# Designing a minibinder against an archaeal VapC toxin

This site posed a problem of mixed chemistry: aromatic and aliphatic side chains lay among acids and arginines on a mostly helical surface, so a binder had to accommodate greasy and charged groups side by side. The target was an archaeal VapC family toxin from a type II toxin-antitoxin system, and the binder had 75 residues.

Target sequence: MRKNPMRLLDSFAWIEYFMGSERGAKVRDYVEGDNPPYTPSICLTEIKSKYLRERKDPTTRIELITERSFIVPIGKEIALLASDIKQKYKLHTIDAVIYATAQHKKLILVTGDKHFKDLPNVEMI

Starting binder: QSEEENRRARRRMRRRLRRLLKGDGSPDTKLRRLMRMLKSVSRQKRHGHHTHVSRSTFKILIRRVLRAFRKIFAQ

This is the structural model for those sequences.
Amino acid sequence: MRKNPMRLLDSFAWIEYFMGSERGAKVRDYVEGDNPPYTPSICLTEIKSKYLRERKDPTTRIELITERSFIVPIGKEIALLASDIKQKYKLHTIDAVIYATAQHKKLILVTGDKHFKDLPNVEMI
Amino acid sequence: QSEEENRRARRRMRRRLRRLLKGDGSPDTKLRRLMRMLKSVSRQKRHGHHTHVSRSTFKILIRRVLRAFRKIFAQ
């Protein structure tokens, strides 16, 4: 049993951190603390795409994420688990991959996306 | 790891960050400089047994650099 579970930050959480919003205050505790959080690799795609659509250079934000968190790749096990999660919770594919990453690594998912609200091991910001 | 050396490290970082943020460089240039500072402080924290600056002081320095990032991101 893990007594101090680590956190997985999705795209929503990182964006709130970069915005400096009130919702991002708890994310600051994770990003700036001693125990680095985890980030699903698929969220790098989402974050980069968001800033490109807004005509902002994403380079330093992505570099900060990789400096301050552990990037979790989509391996075979996470990919296959995501299919089960997608069907069980009726999530879109990317959300299912994010939740599968958290479940596979035994992490608490930190998000503001309501699609995760009632799932176990989720910290809503 | 002496209290005076911890104070000097904090003062030095405060001055570097003030000079960087007030400088004429573009936001992208400032962000790149902040990234180099973040990597440098993080490396020093990992190799703390070679310095008189405490681990808790390095945490403070890292937080100050990250706050500077956030100020530029908010612009």

All structures and outcomes here were computed from predicted interfaces rather than measured. Each trial made substitutions in the working design, the best binder up to that point.

## Trial 1: F69→L

Binder F69, in helix 3, rested against target T60 and L64. F69→L improved predicted binding and was carried forward. Leucine retained only L64, but binder M35 and F73 picked up T60, and M35 also reached target E67. The smaller hydrophobe probably let its neighbours settle closer.

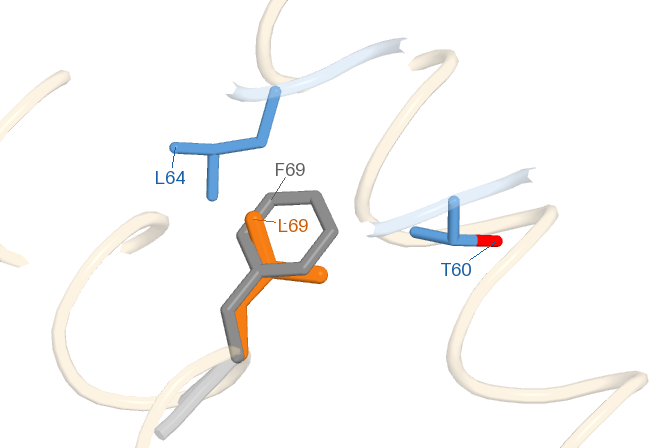
F69→L beside target T60 and L64, with the old side chain gray, the new one orange and target residues blue. Dashes in these pictures mark polar contacts in a single prediction; the discussion ignores those that don't recur across predictions.

## Trial 2: L69→D

The newly installed L69 touched target L64. L69→D rendered the binder far less potent in the prediction, so leucine stayed. No reliable bound arrangement emerged, plausibly because burying a carboxylate against leucine costs hydration without supplying a partner.

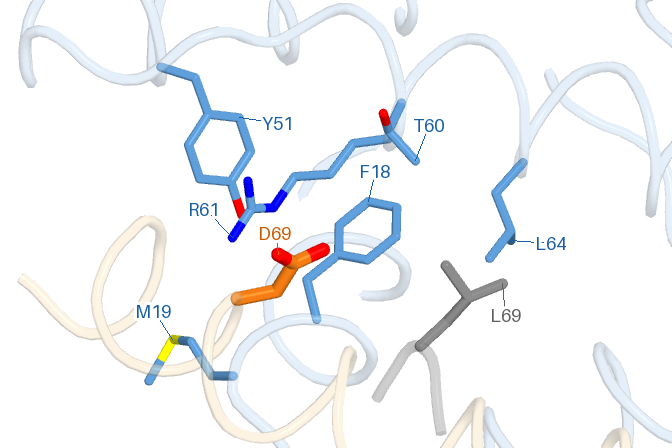
L69→D, overlaid on the earlier design's pose, near target F18, T60, R61 and L64.

## Trial 3: G48→P

Binder G48 lay in a loop without lasting target contact. Judged against the working design, G48→P conferred essentially no change in predicted binding and was not kept. Proline also stayed clear of the target.

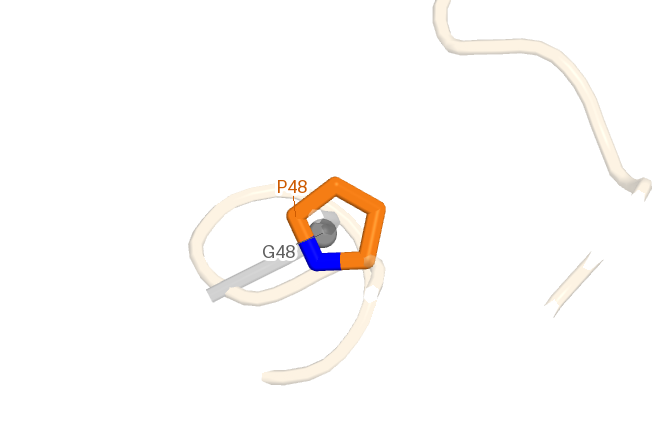
G48→P, with no target residue close enough to draw.

## Trial 4: R32→Q, L38→I, I62→Y, L66→Q

In helix 2, R32 grazed target T60 and L38 leaned on target E67. In helix 3, I62 brushed target R68, while L66 nestled among target E32, L64 and R68. Together, the substitutions greatly weakened predicted binding and were discarded. The binder could not be placed reliably. A polar residue at 66 may have spoiled hydrophobic packing, though its effect was not isolated.

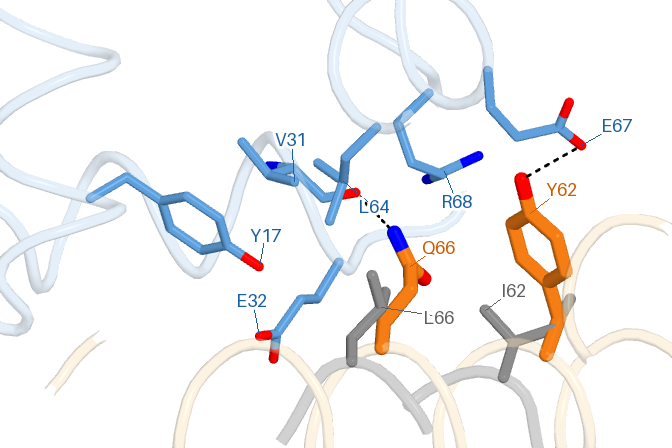
L66→Q and I62→Y near target E32, L64, E67 and R68.

## Trial 5: E3→K

Binder E3, in helix 1, had no persistent target partner. E3→K left predicted potency about the same and was not adopted. Lysine found no partner either, and the loss of binder M35's contact with target E67 apparently mattered little.

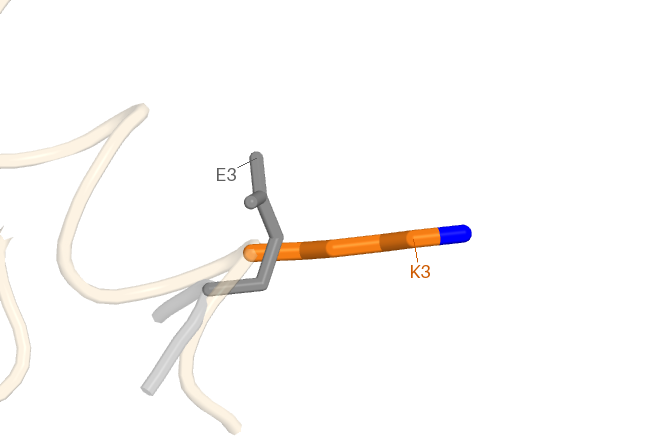
E3→K, with no target residue within drawing range.

## Trial 6: G48→P, F58→Y, K59→I, F73→L

Binder G48 in the loop and F58 in helix 3 were off the interface. Further along that helix, K59 formed a salt bridge with target D34, and F73 touched target F18, T60, R61 and L64, with a backbone hydrogen bond to R61. Against the working design, this set conferred improved predicted binding, and all four substitutions were carried forward.

P48 and Y58 remained unengaged, I59 lay against target D34, and L73 kept phenylalanine's contacts except L64. Binder R55 now bridged to D34 and binder R63 reached target E32, although M35 lost target E67. Leucine may have fitted better while R55 took over the charge pairing, but no single substitution could be credited.

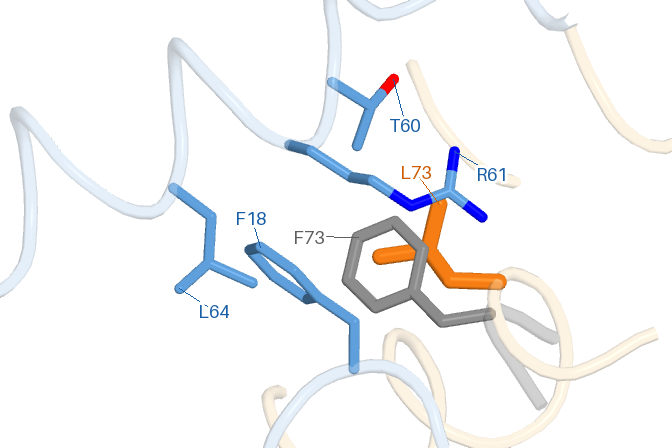
F73→L among target F18, T60, R61 and L64.

## Trial 7: K45→H

Binder K45, in helix 2, formed a salt bridge with target D34. K45→H weakened predicted binding, so lysine stayed. Histidine made only a hydrogen bond to D34. Being shorter and mostly neutral, it probably supplied less electrostatic attraction.

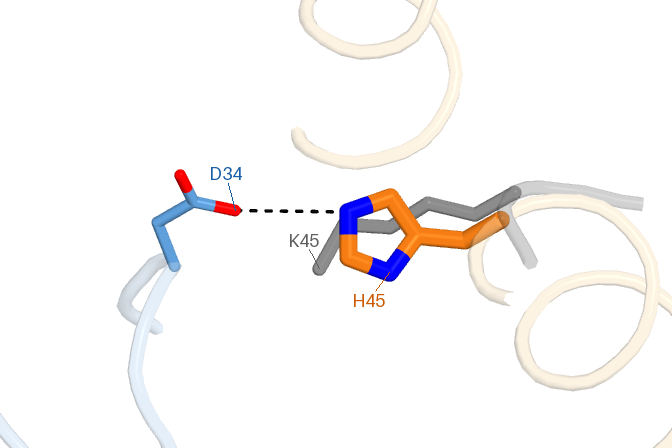
K45→H beside target D34.

## Trial 8: E4→R, S40→R, S42→V, R55→A

Binder E4 in helix 1 and S40 in helix 2 lacked stable contacts. Nearby S42 hydrogen-bonded to target E67, and R55 paired with target D34. The combination rendered the binder less potent in the model and was dropped. V42 merely skimmed target E67 and R68, the other new residues engaged nothing, and binder K45 also lost its bridge to D34. Those missing polar interactions were the likely cost.

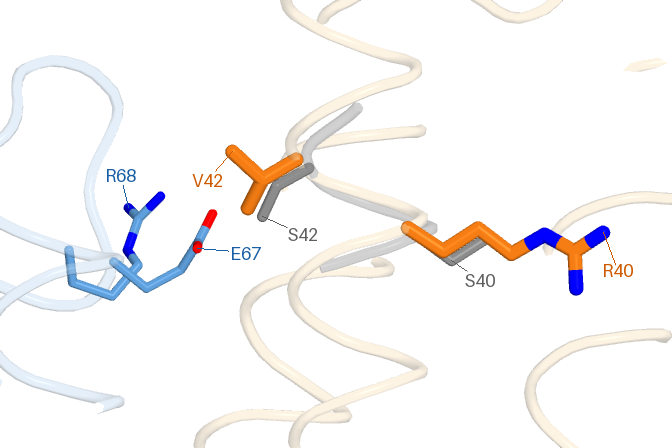
S42→V and S40→R with target E67 and R68.

## Trial 9: K39→R, L66→Q, R67→A, R70→L

Binder K39, in helix 2, grazed target E63 and E67. In helix 3, L66 contacted target E32, L64 and R68, and R67 brushed E32. Binder R70 bridged to E32 while lying against target Y17 and the like-charged R28. Relative to the working design, the set conferred greatly diminished predicted binding and was rejected.

R39 gained a salt bridge to target E63, and A67 still brushed E32. Q66 hydrogen-bonded to target R68 but lost L64, while L70 touched target Y17 and F18 without bridging to E32. The new interactions apparently could not repay the losses at 66 and 70.

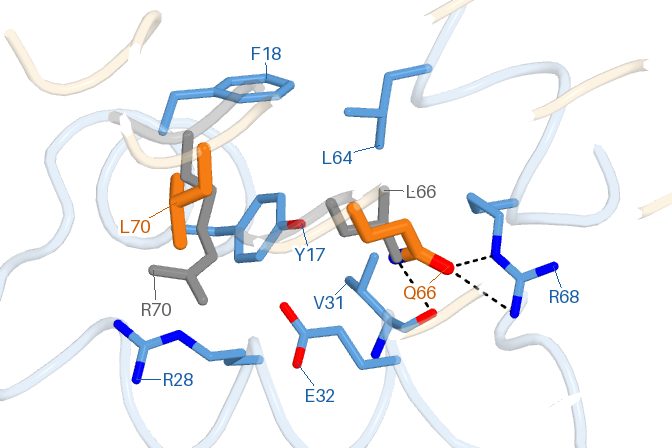
L66→Q and R70→L near target Y17, F18, E32, L64 and R68.

## Trial 10: H47→Q

Binder H47 occupied a loop with no regular target contact. H47→Q had no appreciable effect on predicted binding and was not kept. Glutamine was equally uninvolved.

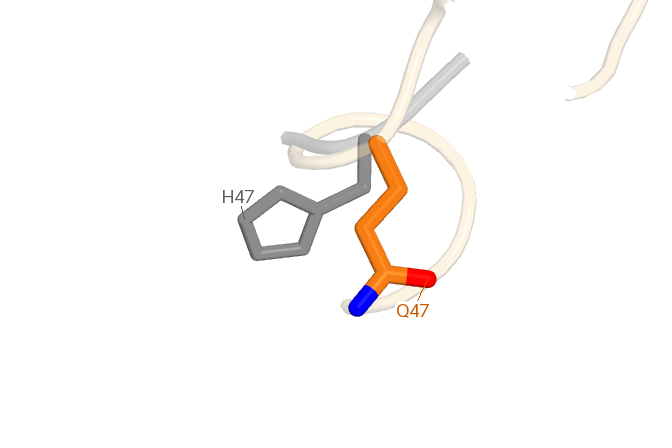
H47→Q, with no target residue near enough to show.

## Trial 11: A74→S

Binder A74, at the end of helix 3, lightly touched target F18 and M19. A74→S rendered the binder neither noticeably more nor less potent in the prediction, and alanine stayed. Serine sat more firmly against M19, but this peripheral contact seemed to add little.

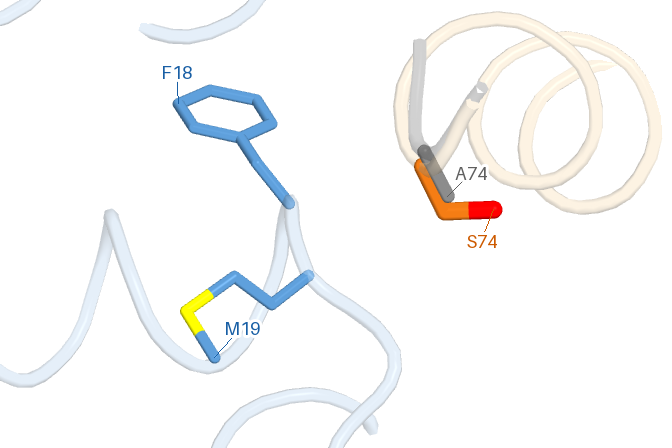
A74→S beside target F18 and M19.

## Trial 12: L38→Y

Binder L38, in helix 2, lay across target E67 and R68. Judged against the working design, L38→Y conferred diminished predicted binding and was dropped. Tyrosine kept both contacts and hydrogen-bonded to the E67 backbone. Binder M35 and K39 also reached E67, and K39 bridged to target E63. However, binder S42 lost its hydrogen bond to E67, and K45 and R55 lost their bridges to target D34. The larger ring may have shifted the binder away from those partners.

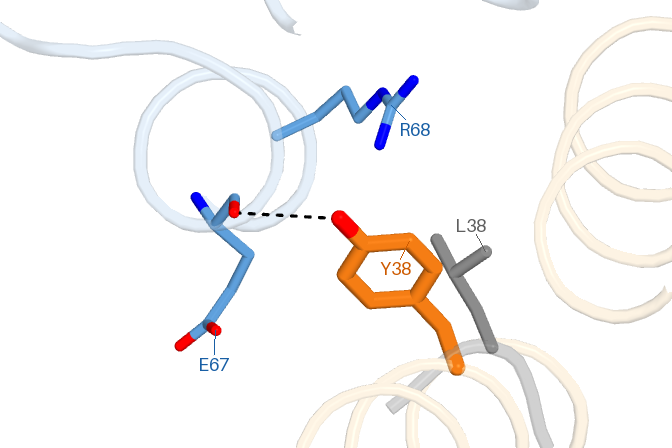
L38→Y beside target E67 and R68.

## Trial 13: M35→I, K39→Y, R63→K, L66→F

In helix 2, M35 covered target T60, E63 and L64, and K39 skimmed target E63 and E67. In helix 3, R63 hydrogen-bonded to the backbone of target E32, and L66 met target E32, L64 and R68. These substitutions sharply weakened predicted binding and were discarded. I35 lost T60, Y39 only grazed E67, K63 disengaged and F66 lost L64. Binder L38, S42 and I59 also shed contacts, suggesting a poorer fit along both helices.

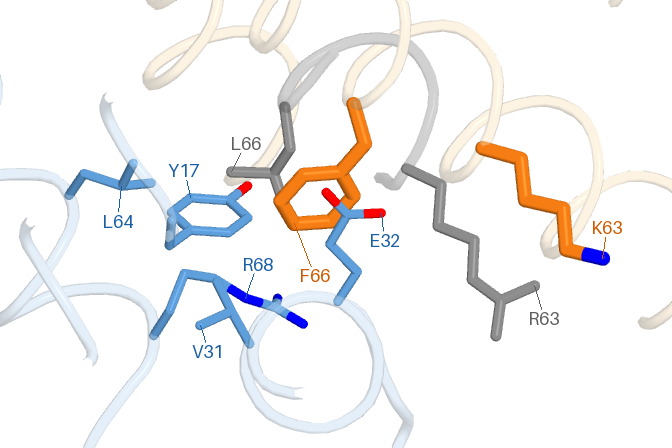
L66→F and R63→K near target V31, E32, L64 and R68.

## Trial 14: L31→Q, R55→H, L66→D, L73→T

Binder L31, in helix 2, touched target T60, and R55 paired with target D34. L66 sat against target E32, L64 and R68, and L73 against target F18, T60 and R61. The set rendered the binder far less potent in the model and was rejected. No dependable pose was found, probably because the leucines' nonpolar surface was gone and an acid had been introduced near target E32.

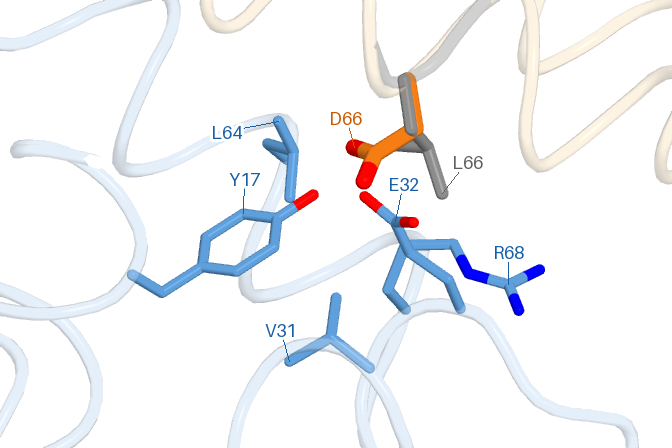
L66→D, overlaid on the earlier design's pose, near target E32, L64 and R68.

## Trial 15: R55→L, R63→H, R70→N, L73→H

Along helix 3, R55 engaged target D34, R63 and R70 engaged target E32, and L73 met target F18, T60 and R61. Compared with the working design, the substitutions conferred much poorer predicted binding and were dropped. The complex was too uncertain to assign contacts. Stripping arginines from opposite the target's acids was one plausible cause.

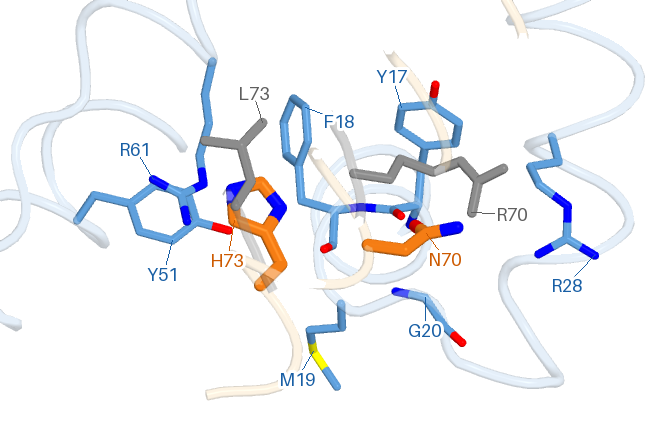
L73→H and R70→N, overlaid on the earlier design's pose, near target Y17, F18, R28 and R61.

## Trial 16: M35→I, K45→R, R70→I, L73→E

Binder M35 covered target T60, E63 and L64, while K45 and R70 bridged to target D34 and E32, respectively. L73 touched target F18, T60 and R61. The combination weakened predicted binding and was not kept.

I35 and R45 retained their partners, though R45 approached the like-charged target R68. I70 touched target Y17 and F18 but lost E32. E73 bridged to target R61 while losing T60 and the backbone hydrogen bond. Binder K39, S42 and I62 gained contacts, perhaps outweighed by the lost E32 bridge and a charge beside F18.

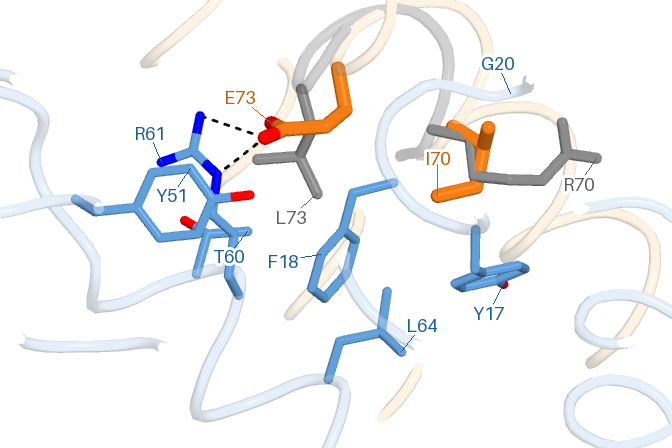
L73→E and R70→I near target Y17, F18, T60 and R61.

## Trial 17: L20→V

Binder L20, in helix 1, made no sustained target contact. L20→V left the binder about equally potent in the prediction and was not adopted. Valine likewise remained outside the interface.

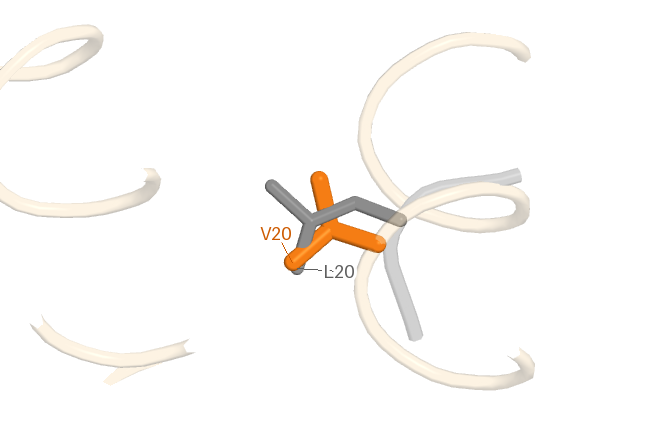
L20→V, with no target residue close enough to appear.

## Trial 18: L38→S, R55→A, L66→F, L73→M

Binder L38 touched target E67 and R68, and R55 paired with target D34. L66 met target E32, L64 and R68, and L73 met target F18, T60 and R61. Against the working design, the set conferred greatly diminished predicted binding and was discarded.

S38 and A55 disengaged, F66 kept leucine's partners, and M73 exchanged target T60 for L64. Binder S42 and I59 lost their contacts, although K39 gained a bridge to target E63. A looser hold around target D34 and E67 probably contributed.

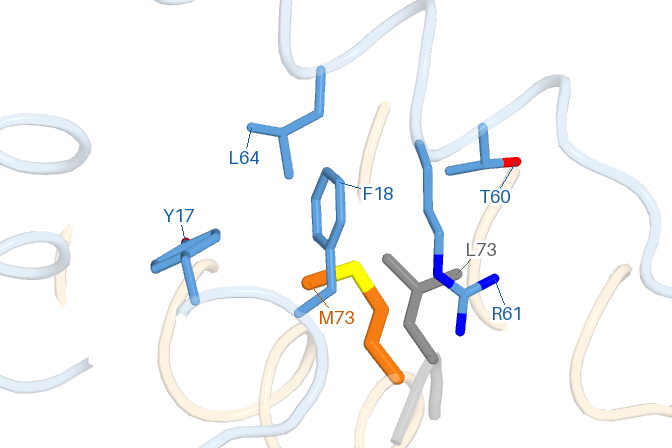
L73→M among target F18, T60, R61 and L64.

## The final design and what this target wants

The best design came from trial 6 and carried G48→P, F58→Y, K59→I, F69→L and F73→L. Its interface was predicted with confidence.

Final binder: QSEEENRRARRRMRRRLRRLLKGDGSPDTKLRRLMRMLKSVSRQKRHPHHTHVSRSTYIILIRRVLRALRKILAQ

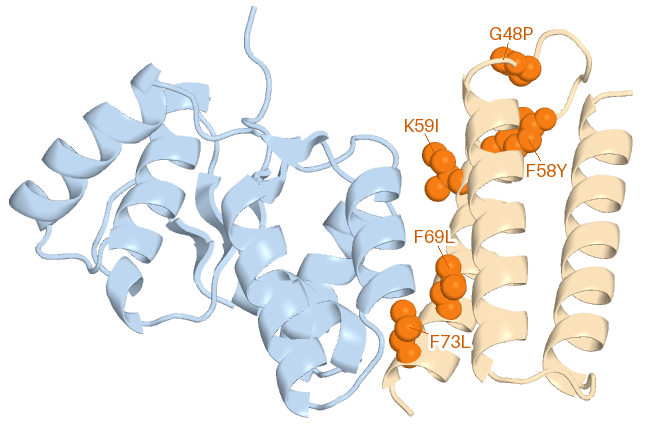
The final complex, with the target pale blue, the binder pale orange and side chains that differ from the start as orange spheres.

The predictions favored moderately sized hydrophobes on helices 2 and 3: binder L31, M35, L38, L66, L69 and L73, covering target F18 and the helical face from T60 to R68. Single substitutions supported leucine over phenylalanine or aspartate at 69, and over tyrosine at 38. Every replacement of L66 accompanied a large predicted loss, though always alongside other substitutions.

Around that core, they favored partners for the target's acids: positively charged K45 and R55 for target D34, with I59 alongside, R63 and R70 for target E32, and hydrogen-bonding S42 for target E67. Lone substitutions in helix 1 or the loop made little difference. The predictions argued against putting polar or charged groups in the core, removing the surrounding positive charges, or adding bulk that won local contacts at the expense of salt bridges elsewhere.